Biochemist: How does a nanobody grip a site where small alanines lie among charged and polar side chains on a helix, beside a proline-containing loop? The target is 4a-hydroxytetrahydrobiopterin dehydratase from Piscirickettsia.

Target sequence: MKLNQEHIQAALAKLPSWQQEGDKITRTIRFPLYLDGIRFVTQLAEHAEQVQHHPDLAIHWCNIKIDLSTHDVDGISQKDFDMAKYIESALAKVL

Starting nanobody: EVQLVESGGGVVQPGGSLRLSCVASRITIGDNVMAWYRQTPGNQRDWLATILTSGTTLYADSVKGRFTVSRDNAKNTVYLQMNSLRPEDTALYYCRDVSYPYWGQGTLVTVSS

This is the structural model for those sequences.
């Protein structure tokens, strides 16, 4: 279900490393080593397959940009925020 | 560009109270979702409280019942009333317009005996 703007902003308040870009939420992460980022993406990809919700990823050396949106509602849904919370929890274990 | 200036920090004993202020320019705080955060060295910023455009308030479990967010639209100011302060509340405190990606310098709160 597509979230309205007020709910998006309330959820983003709880995720200060994330910001809204149009119909998606985004975060960029700089990893200390290139392979740290690749390992993280592999772990993220396994989770994404399990929950059947897949981030868009851009990898530029040690910098990884993660974009989350829900295409079948043309916007941002709770699935995007659930994935962002997972990403934050996983990052806390490796950064 | 949006500018938010936090103030009201200081040194206080455990159990004490402080009121933080966040004065905004180039936005109308009543038209925006505003939030308070804190940060200790070496850690990410923690969300504390949000005030929605409707005036509805939300709180992190760690501060619920002790902290109150409010606003004064005439002064374009958001407040954080902090009661029953504990040593673990020692941090640099920030306010933020949730839609805007910039952070100010913050205001330091030190809770120590």
């Amino acid at each position: 279900m597509k979230l309205n703007q007020e709910h998006i902003q309330a959820a983003l308040a709880k995720l200060p490393s994330w910001q809204q870009e149009g119909d998606k939420i985004t975060r960029t992460i700089r990893f200390p080593l290139y392979l740290d980022g690749i390992r993280f993406v592999t772990q993220l990809a396994e989770h994404a397959e399990q929950v059947q919700h897949h981030p868009d990823l851009a990898i530029h050396w040690c910098n990884i940009k993660i974009d989350l949106s829900t295409h079948d509602v043309d916007g941002i849904s709770q699935k995007d925020f659930d994935m962002a919370k997972y990403i934050e929890s996983a990052l806390a274990k490796v950064l | 560009e949006v500018q938010l200036v936090e103030s009201g920090g200081g040194v206080v004993q455990p159990g004490g109270s402080l009121r933080l202020s966040c004065v905004a320019s180039r936005i109308t705080i009543g038209d925006n979702v505003m939030a308070w955060y804190r940060q200790t060295p070496g850690n990410q910023r923690d969300w504390l409280a949000t005030i929605l455009t409707s005036g509805t308030t939300l709180y992190a479990d760690s501060v619920k019942g002790r902290f109150t967010v409010s606003r004064d639209n005439a002064k374009n100011t958001v407040y954080l009333q902090m009661n029953s302060l504990r040593p673990e509340d020692t941090a640099l405190y920030y306010c933020r317009d949730v839609s805007y990606p910039y952070w100010g310098q913050g205001t330091l709160v030190t809770v120590s005996s």

Structural biologist: All structures and outcomes here are computed rather than measured, so real binding may differ. Numbering is sequential along each chain, with no antibody scheme. Initially, the binder's framework residues Y37, W47 and W103 cover target A13, K14 and P16, while V33, L52 and V98, from its CDR loops, lie along the helix.

Biochemist: That design is our first incumbent, the one to beat. Would you estimate that the mutation T56R strengthens, weakens or preserves binding?

Structural biologist: Strengthens, by this estimate, so R56 is carried forward. Neither threonine nor arginine at this CDR2 position touches the target consistently in this round, so the contacts leave the gain unexplained.

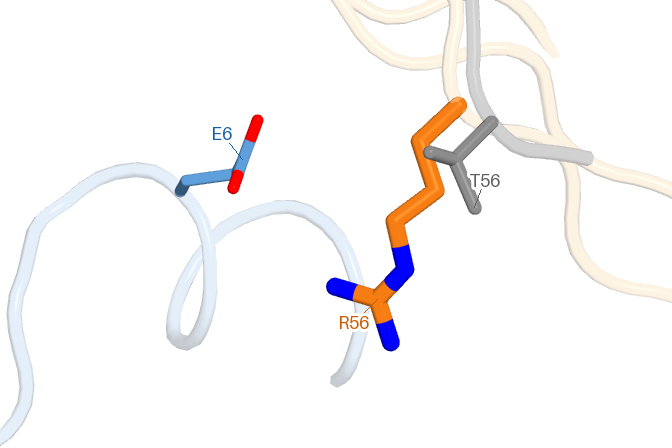
T56R with target E6, showing the old side chain in gray, the new in orange and the target in blue. Each close-up shows one of several predicted models, with close polar atoms joined by dashes; some don't hold up in repeat predictions, and the text doesn't count them.

Biochemist: Any binding penalty from P101N?

Structural biologist: None; it's a large predicted bonus, and N101 joins the incumbent. Proline in CDR3 only grazes target Q19, whereas asparagine rests against it and hydrogen-bonds to it. Binder R96 also gains hydrogen bonds to the backbone of target L12 and W18. Replacing rigid proline may both supply a polar partner and let the loop settle differently.

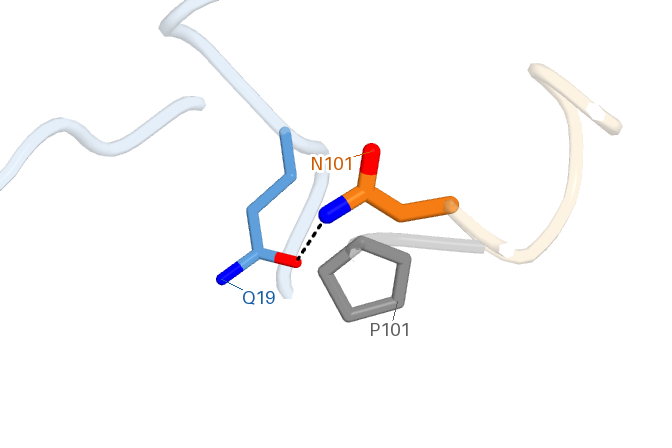
P101N with target Q19, the old binder laid onto the new pose.

Biochemist: True or false: compared with the incumbent, R96G changes binding very little.

Structural biologist: False; predicted binding deteriorates sharply. This CDR3 arginine bonds to the target backbone and leans on target P16, and with glycine no reliable pose emerges. Glycine has no side chain to reach those groups, which probably explains the loss.

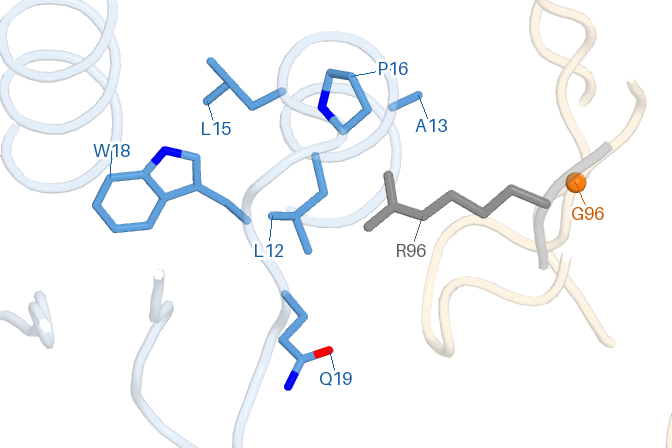
R96G with target L12, P16, W18 and their neighbours.

Biochemist: True or false: S99T would cost some binding.

Structural biologist: False; binding is predicted to stay about level, and the incumbent keeps S99. This CDR3 serine brushes target Q9, while threonine hydrogen-bonds to it through backbone and side chain. Such bonds may do little more than replace bonds to water.

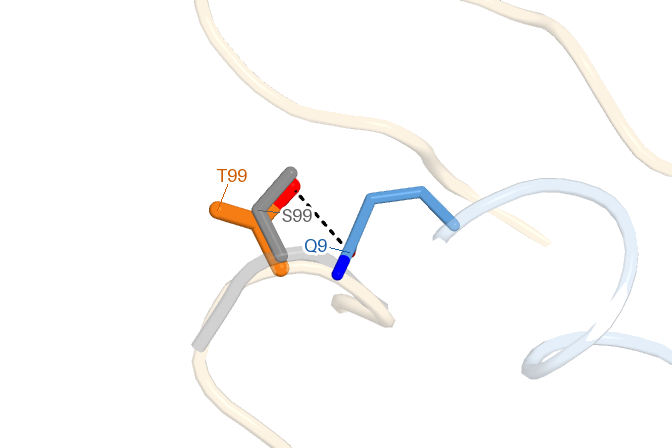
S99T with target Q9.

Biochemist: What is the net effect of V98L/S99Y?

Structural biologist: A net loss in predicted binding, so both are dropped. In CDR3, leucine keeps valine's contacts with target L12 and A13 and adds Q9, which tyrosine also lies against. Binder V33 and T53 gain hydrogen bonds to target Q9 and E6, respectively. These added contacts don't explain a loss, and neither mutation can be blamed alone.

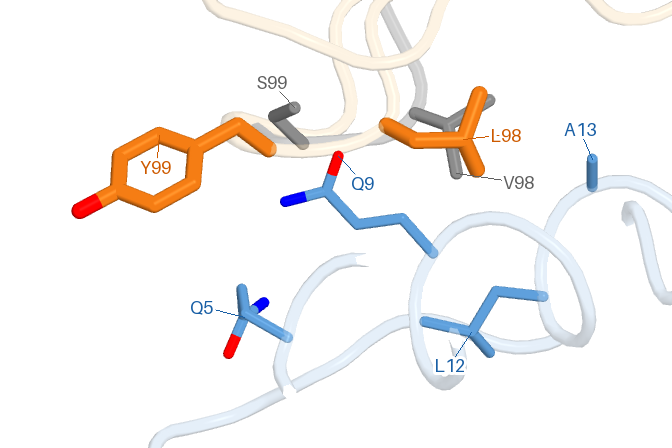
V98L/S99Y with target Q5, Q9, L12 and A13.

Biochemist: What's your best estimate for L52R: stronger, weaker or preserved binding?

Structural biologist: Much weaker, by this estimate. The CDR2 leucine sits against target E6 and A10, and the arginine variant cannot be placed with confidence. A nearby glutamate might seem to invite a positive charge, but the spot appears to prefer nonpolar packing.

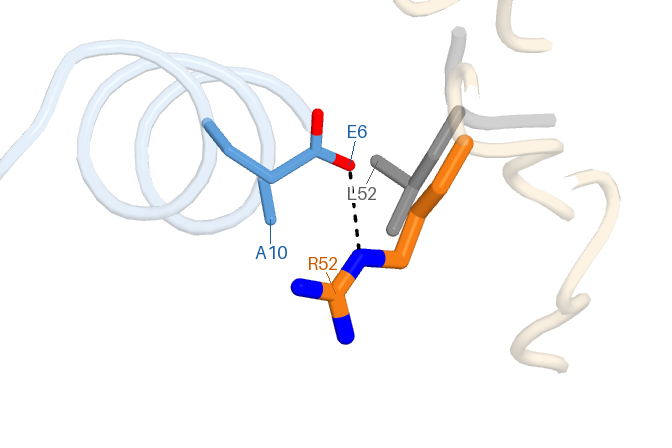
L52R with target E6 and A10.

Biochemist: Any penalty from L58M/N101Q?

Structural biologist: Yes, a heavy predicted penalty. Methionine in CDR2 settles onto target A10, which binder L58 only skims, while binder L52 loses its hold there. The longer glutamine bonds to the backbone of target P16 and W18, and its hydrogen bond to target Q19 now comes from its own backbone. Either rearrangement could be costly.

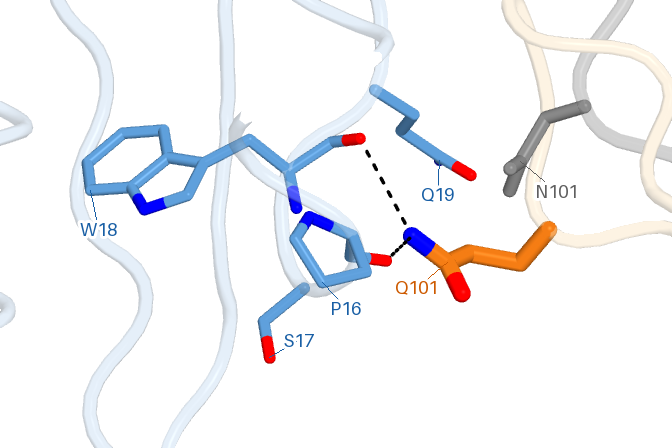
N101Q with target P16, S17, W18 and Q19.

Biochemist: True or false: T50A changes binding very little.

Structural biologist: True, as modelled, and T50 stays. This CDR2 threonine rests on target A13, which the smaller alanine hardly reaches. That contact apparently contributes little.

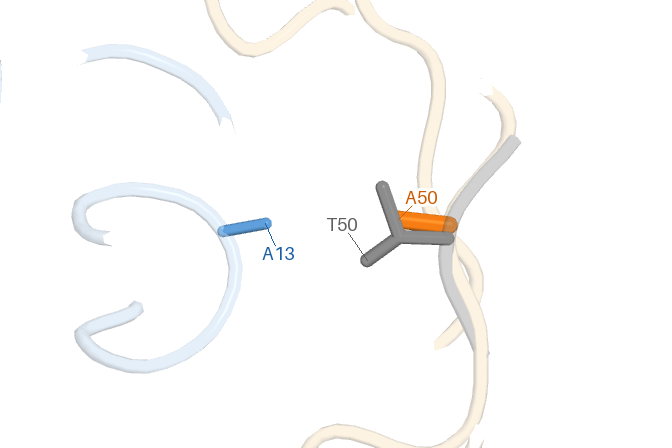
T50A with target A13.

Biochemist: True or false: S54T would sacrifice some binding.

Structural biologist: False; expected binding is about the same, so the incumbent stands. Serine and threonine at this CDR2 position both make only glancing contact with target E6, so the extra methyl seems to have little to do.

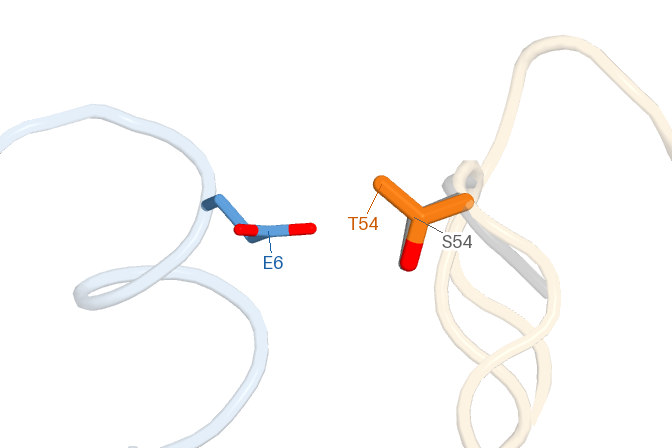
S54T with target E6.

Biochemist: What is the net effect of L52H?

Structural biologist: A large net loss in computed binding. Leucine's fit against target E6 and A10 gives way to an uncertain pose. Histidine, like arginine, is more polar and differently shaped, which again suggests a preference for an aliphatic side chain.

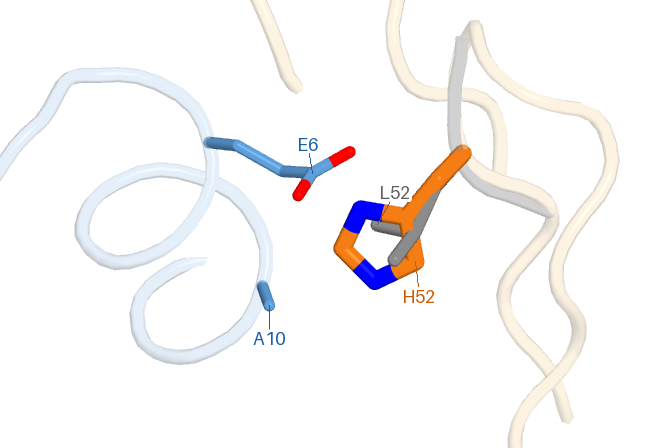
L52H with target E6 and A10, the variant laid onto the earlier design's pose.

Biochemist: Would you expect L52I/R96L to strengthen, weaken or preserve binding?

Structural biologist: Weaken it greatly, by this estimate, with no dependable pose to inspect. Leucine cannot donate the side-chain hydrogen bonds that binder R96 gives the target backbone. That could suffice to explain the loss, so whether isoleucine can replace binder L52 on the helix remains open.

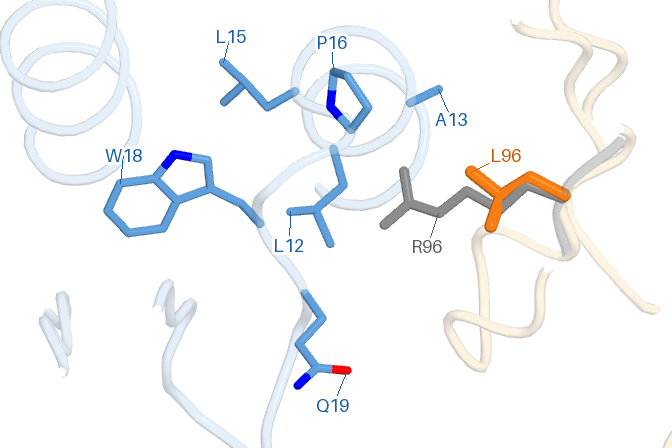
R96L with target L12, P16, W18 and their neighbours, the variant laid onto the earlier design's pose.

Biochemist: Any binding penalty from R96K?

Structural biologist: Yes, a severe one in the prediction. Lysine keeps the charge but loses the bonds to the backbone of target L12 and W18, and scarcely meets P16. I infer that arginine's reach and its flat guanidinium group, which can donate hydrogen bonds in several directions, matter beyond charge alone.

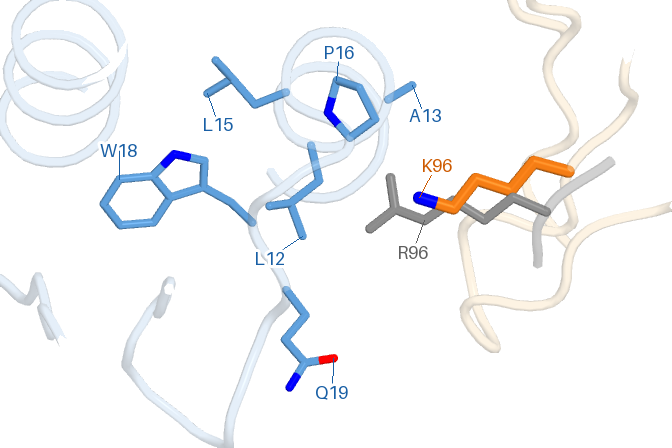
R96K with target L12, P16, W18 and their neighbours.

Biochemist: True or false: V33E makes little difference to binding.

Structural biologist: False; modelled binding deteriorates badly. This CDR1 valine lies against target Q9, and the glutamate variant finds no convincing pose. Partly burying a charge may be expensive, especially against a helix that carries the target's acidic E6.

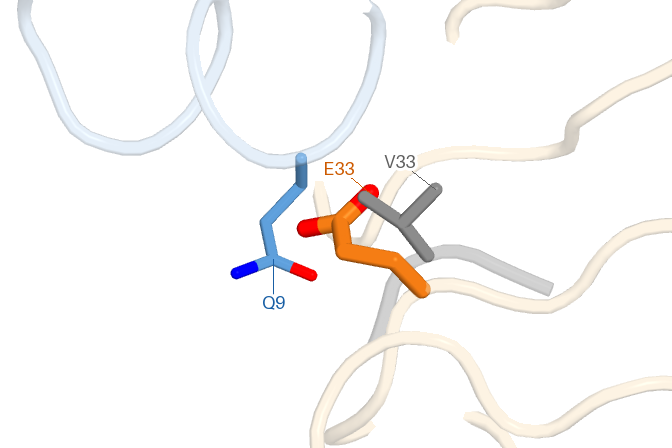
V33E with target Q9.

Biochemist: True or false: R96H would cost some binding.

Structural biologist: True, much of the predicted binding is lost, and the pose is uncertain. Histidine can donate hydrogen bonds, but is probably too short to span the backbone of target L12 and W18 as arginine does.

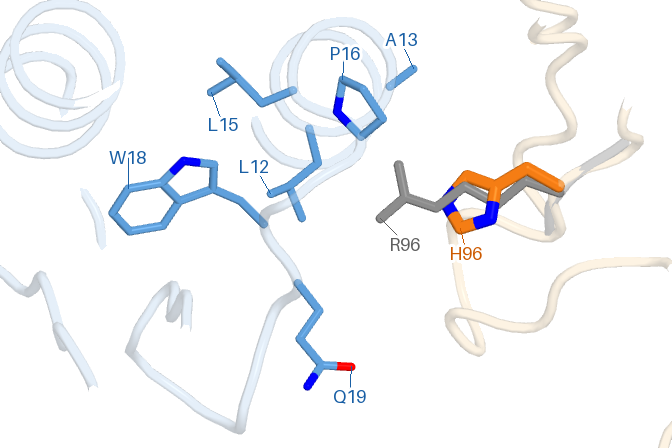
R96H with target L12, P16, W18 and their neighbours, the variant laid onto the earlier design's pose.

Biochemist: What is the net effect of altering the incumbent by R96W/S99N?

Structural biologist: A large net loss in predicted binding. Tryptophan lies on target A13 and P16 without arginine's backbone bonds, while asparagine, like serine, only brushes target Q9. Binder Y37 and W47 lose their packing against target A13, and binder N101 loses its hydrogen bond to target Q19. The bulky ring is the likelier culprit, though this round doesn't isolate it.

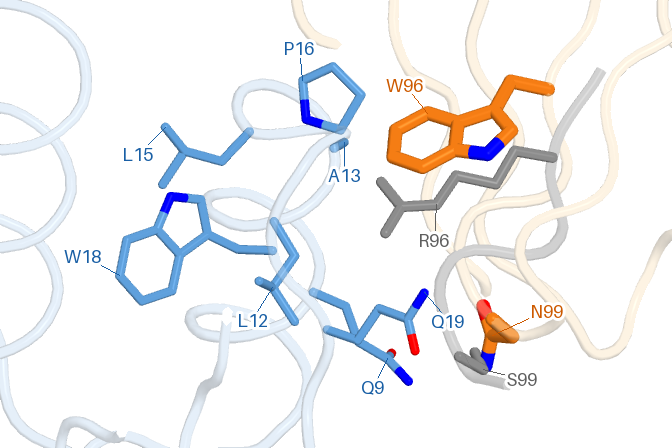
R96W/S99N with target Q9, A13, P16, Q19 and their neighbours.

Biochemist: Your best estimate for V33T/L58P: does it strengthen, weaken or preserve binding?

Structural biologist: Strengthens, by this estimate, and both mutations enter the incumbent. Threonine, branched like valine and uncharged, keeps the contact with target Q9. Proline gives up leucine's faint touch on target A10 and makes no lasting contact. The contacts don't account for the gain, and neither mutation can take sole credit.

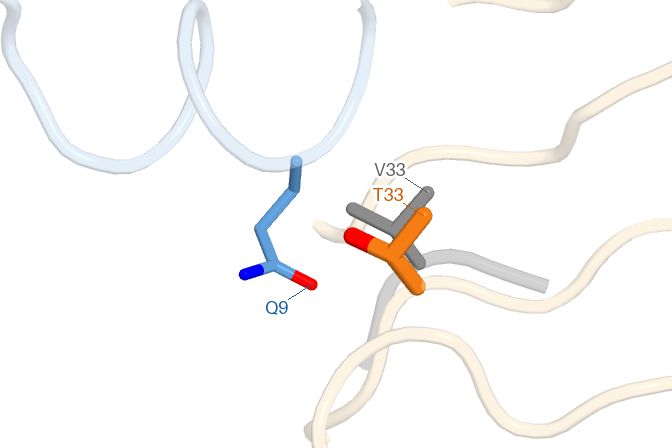
V33T with target Q9.

Biochemist: Which design comes out best overall?

Structural biologist: The one carrying V33T/T56R/L58P/P101N, with far better predicted binding than the start and a confidently modelled interface. In this complex, binder R56 forms a salt bridge with target E6, while binder S54 and S99 hydrogen-bond to target E6 and Q9, respectively.

Its sequence: EVQLVESGGGVVQPGGSLRLSCVASRITIGDNTMAWYRQTPGNQRDWLATILTSGRTPYADSVKGRFTVSRDNAKNTVYLQMNSLRPEDTALYYCRDVSYNYWGQGTLVTVSS

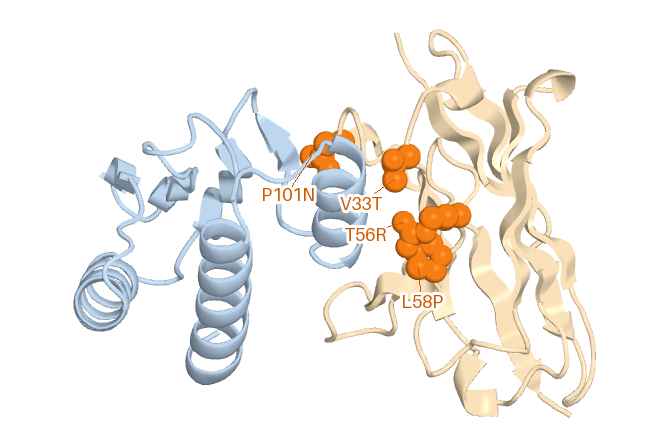
The whole final complex, with the target pale blue, the binder pale orange and the side chains that differ from the start as orange spheres.

Biochemist: So what does this target want from a binder?

Structural biologist: The predictions favor arginine at binder position 96, bonding to the backbone of target L12 and W18, and asparagine at 101, pairing with target Q19. Along the helix, they favor leucine at 52 against target E6 and A10, and a small, branched, neutral residue at 33 against target Q9. Arginine is preferred to threonine at 56, while proline at 58 is supported only alongside T33. Binder V98 and the aromatic Y37, W47 and W103 cover the patch around target A13 and P16, although the aromatics are never varied.

Small substitutions at binder positions 50, 54 and 99 look neutral. The predictions argue against replacing R96, even with lysine, putting arginine or histidine at 52, or placing glutamate at 33. They also disfavor the pairs V98L/S99Y and L58M/N101Q, whose new contacts come with weaker predicted binding.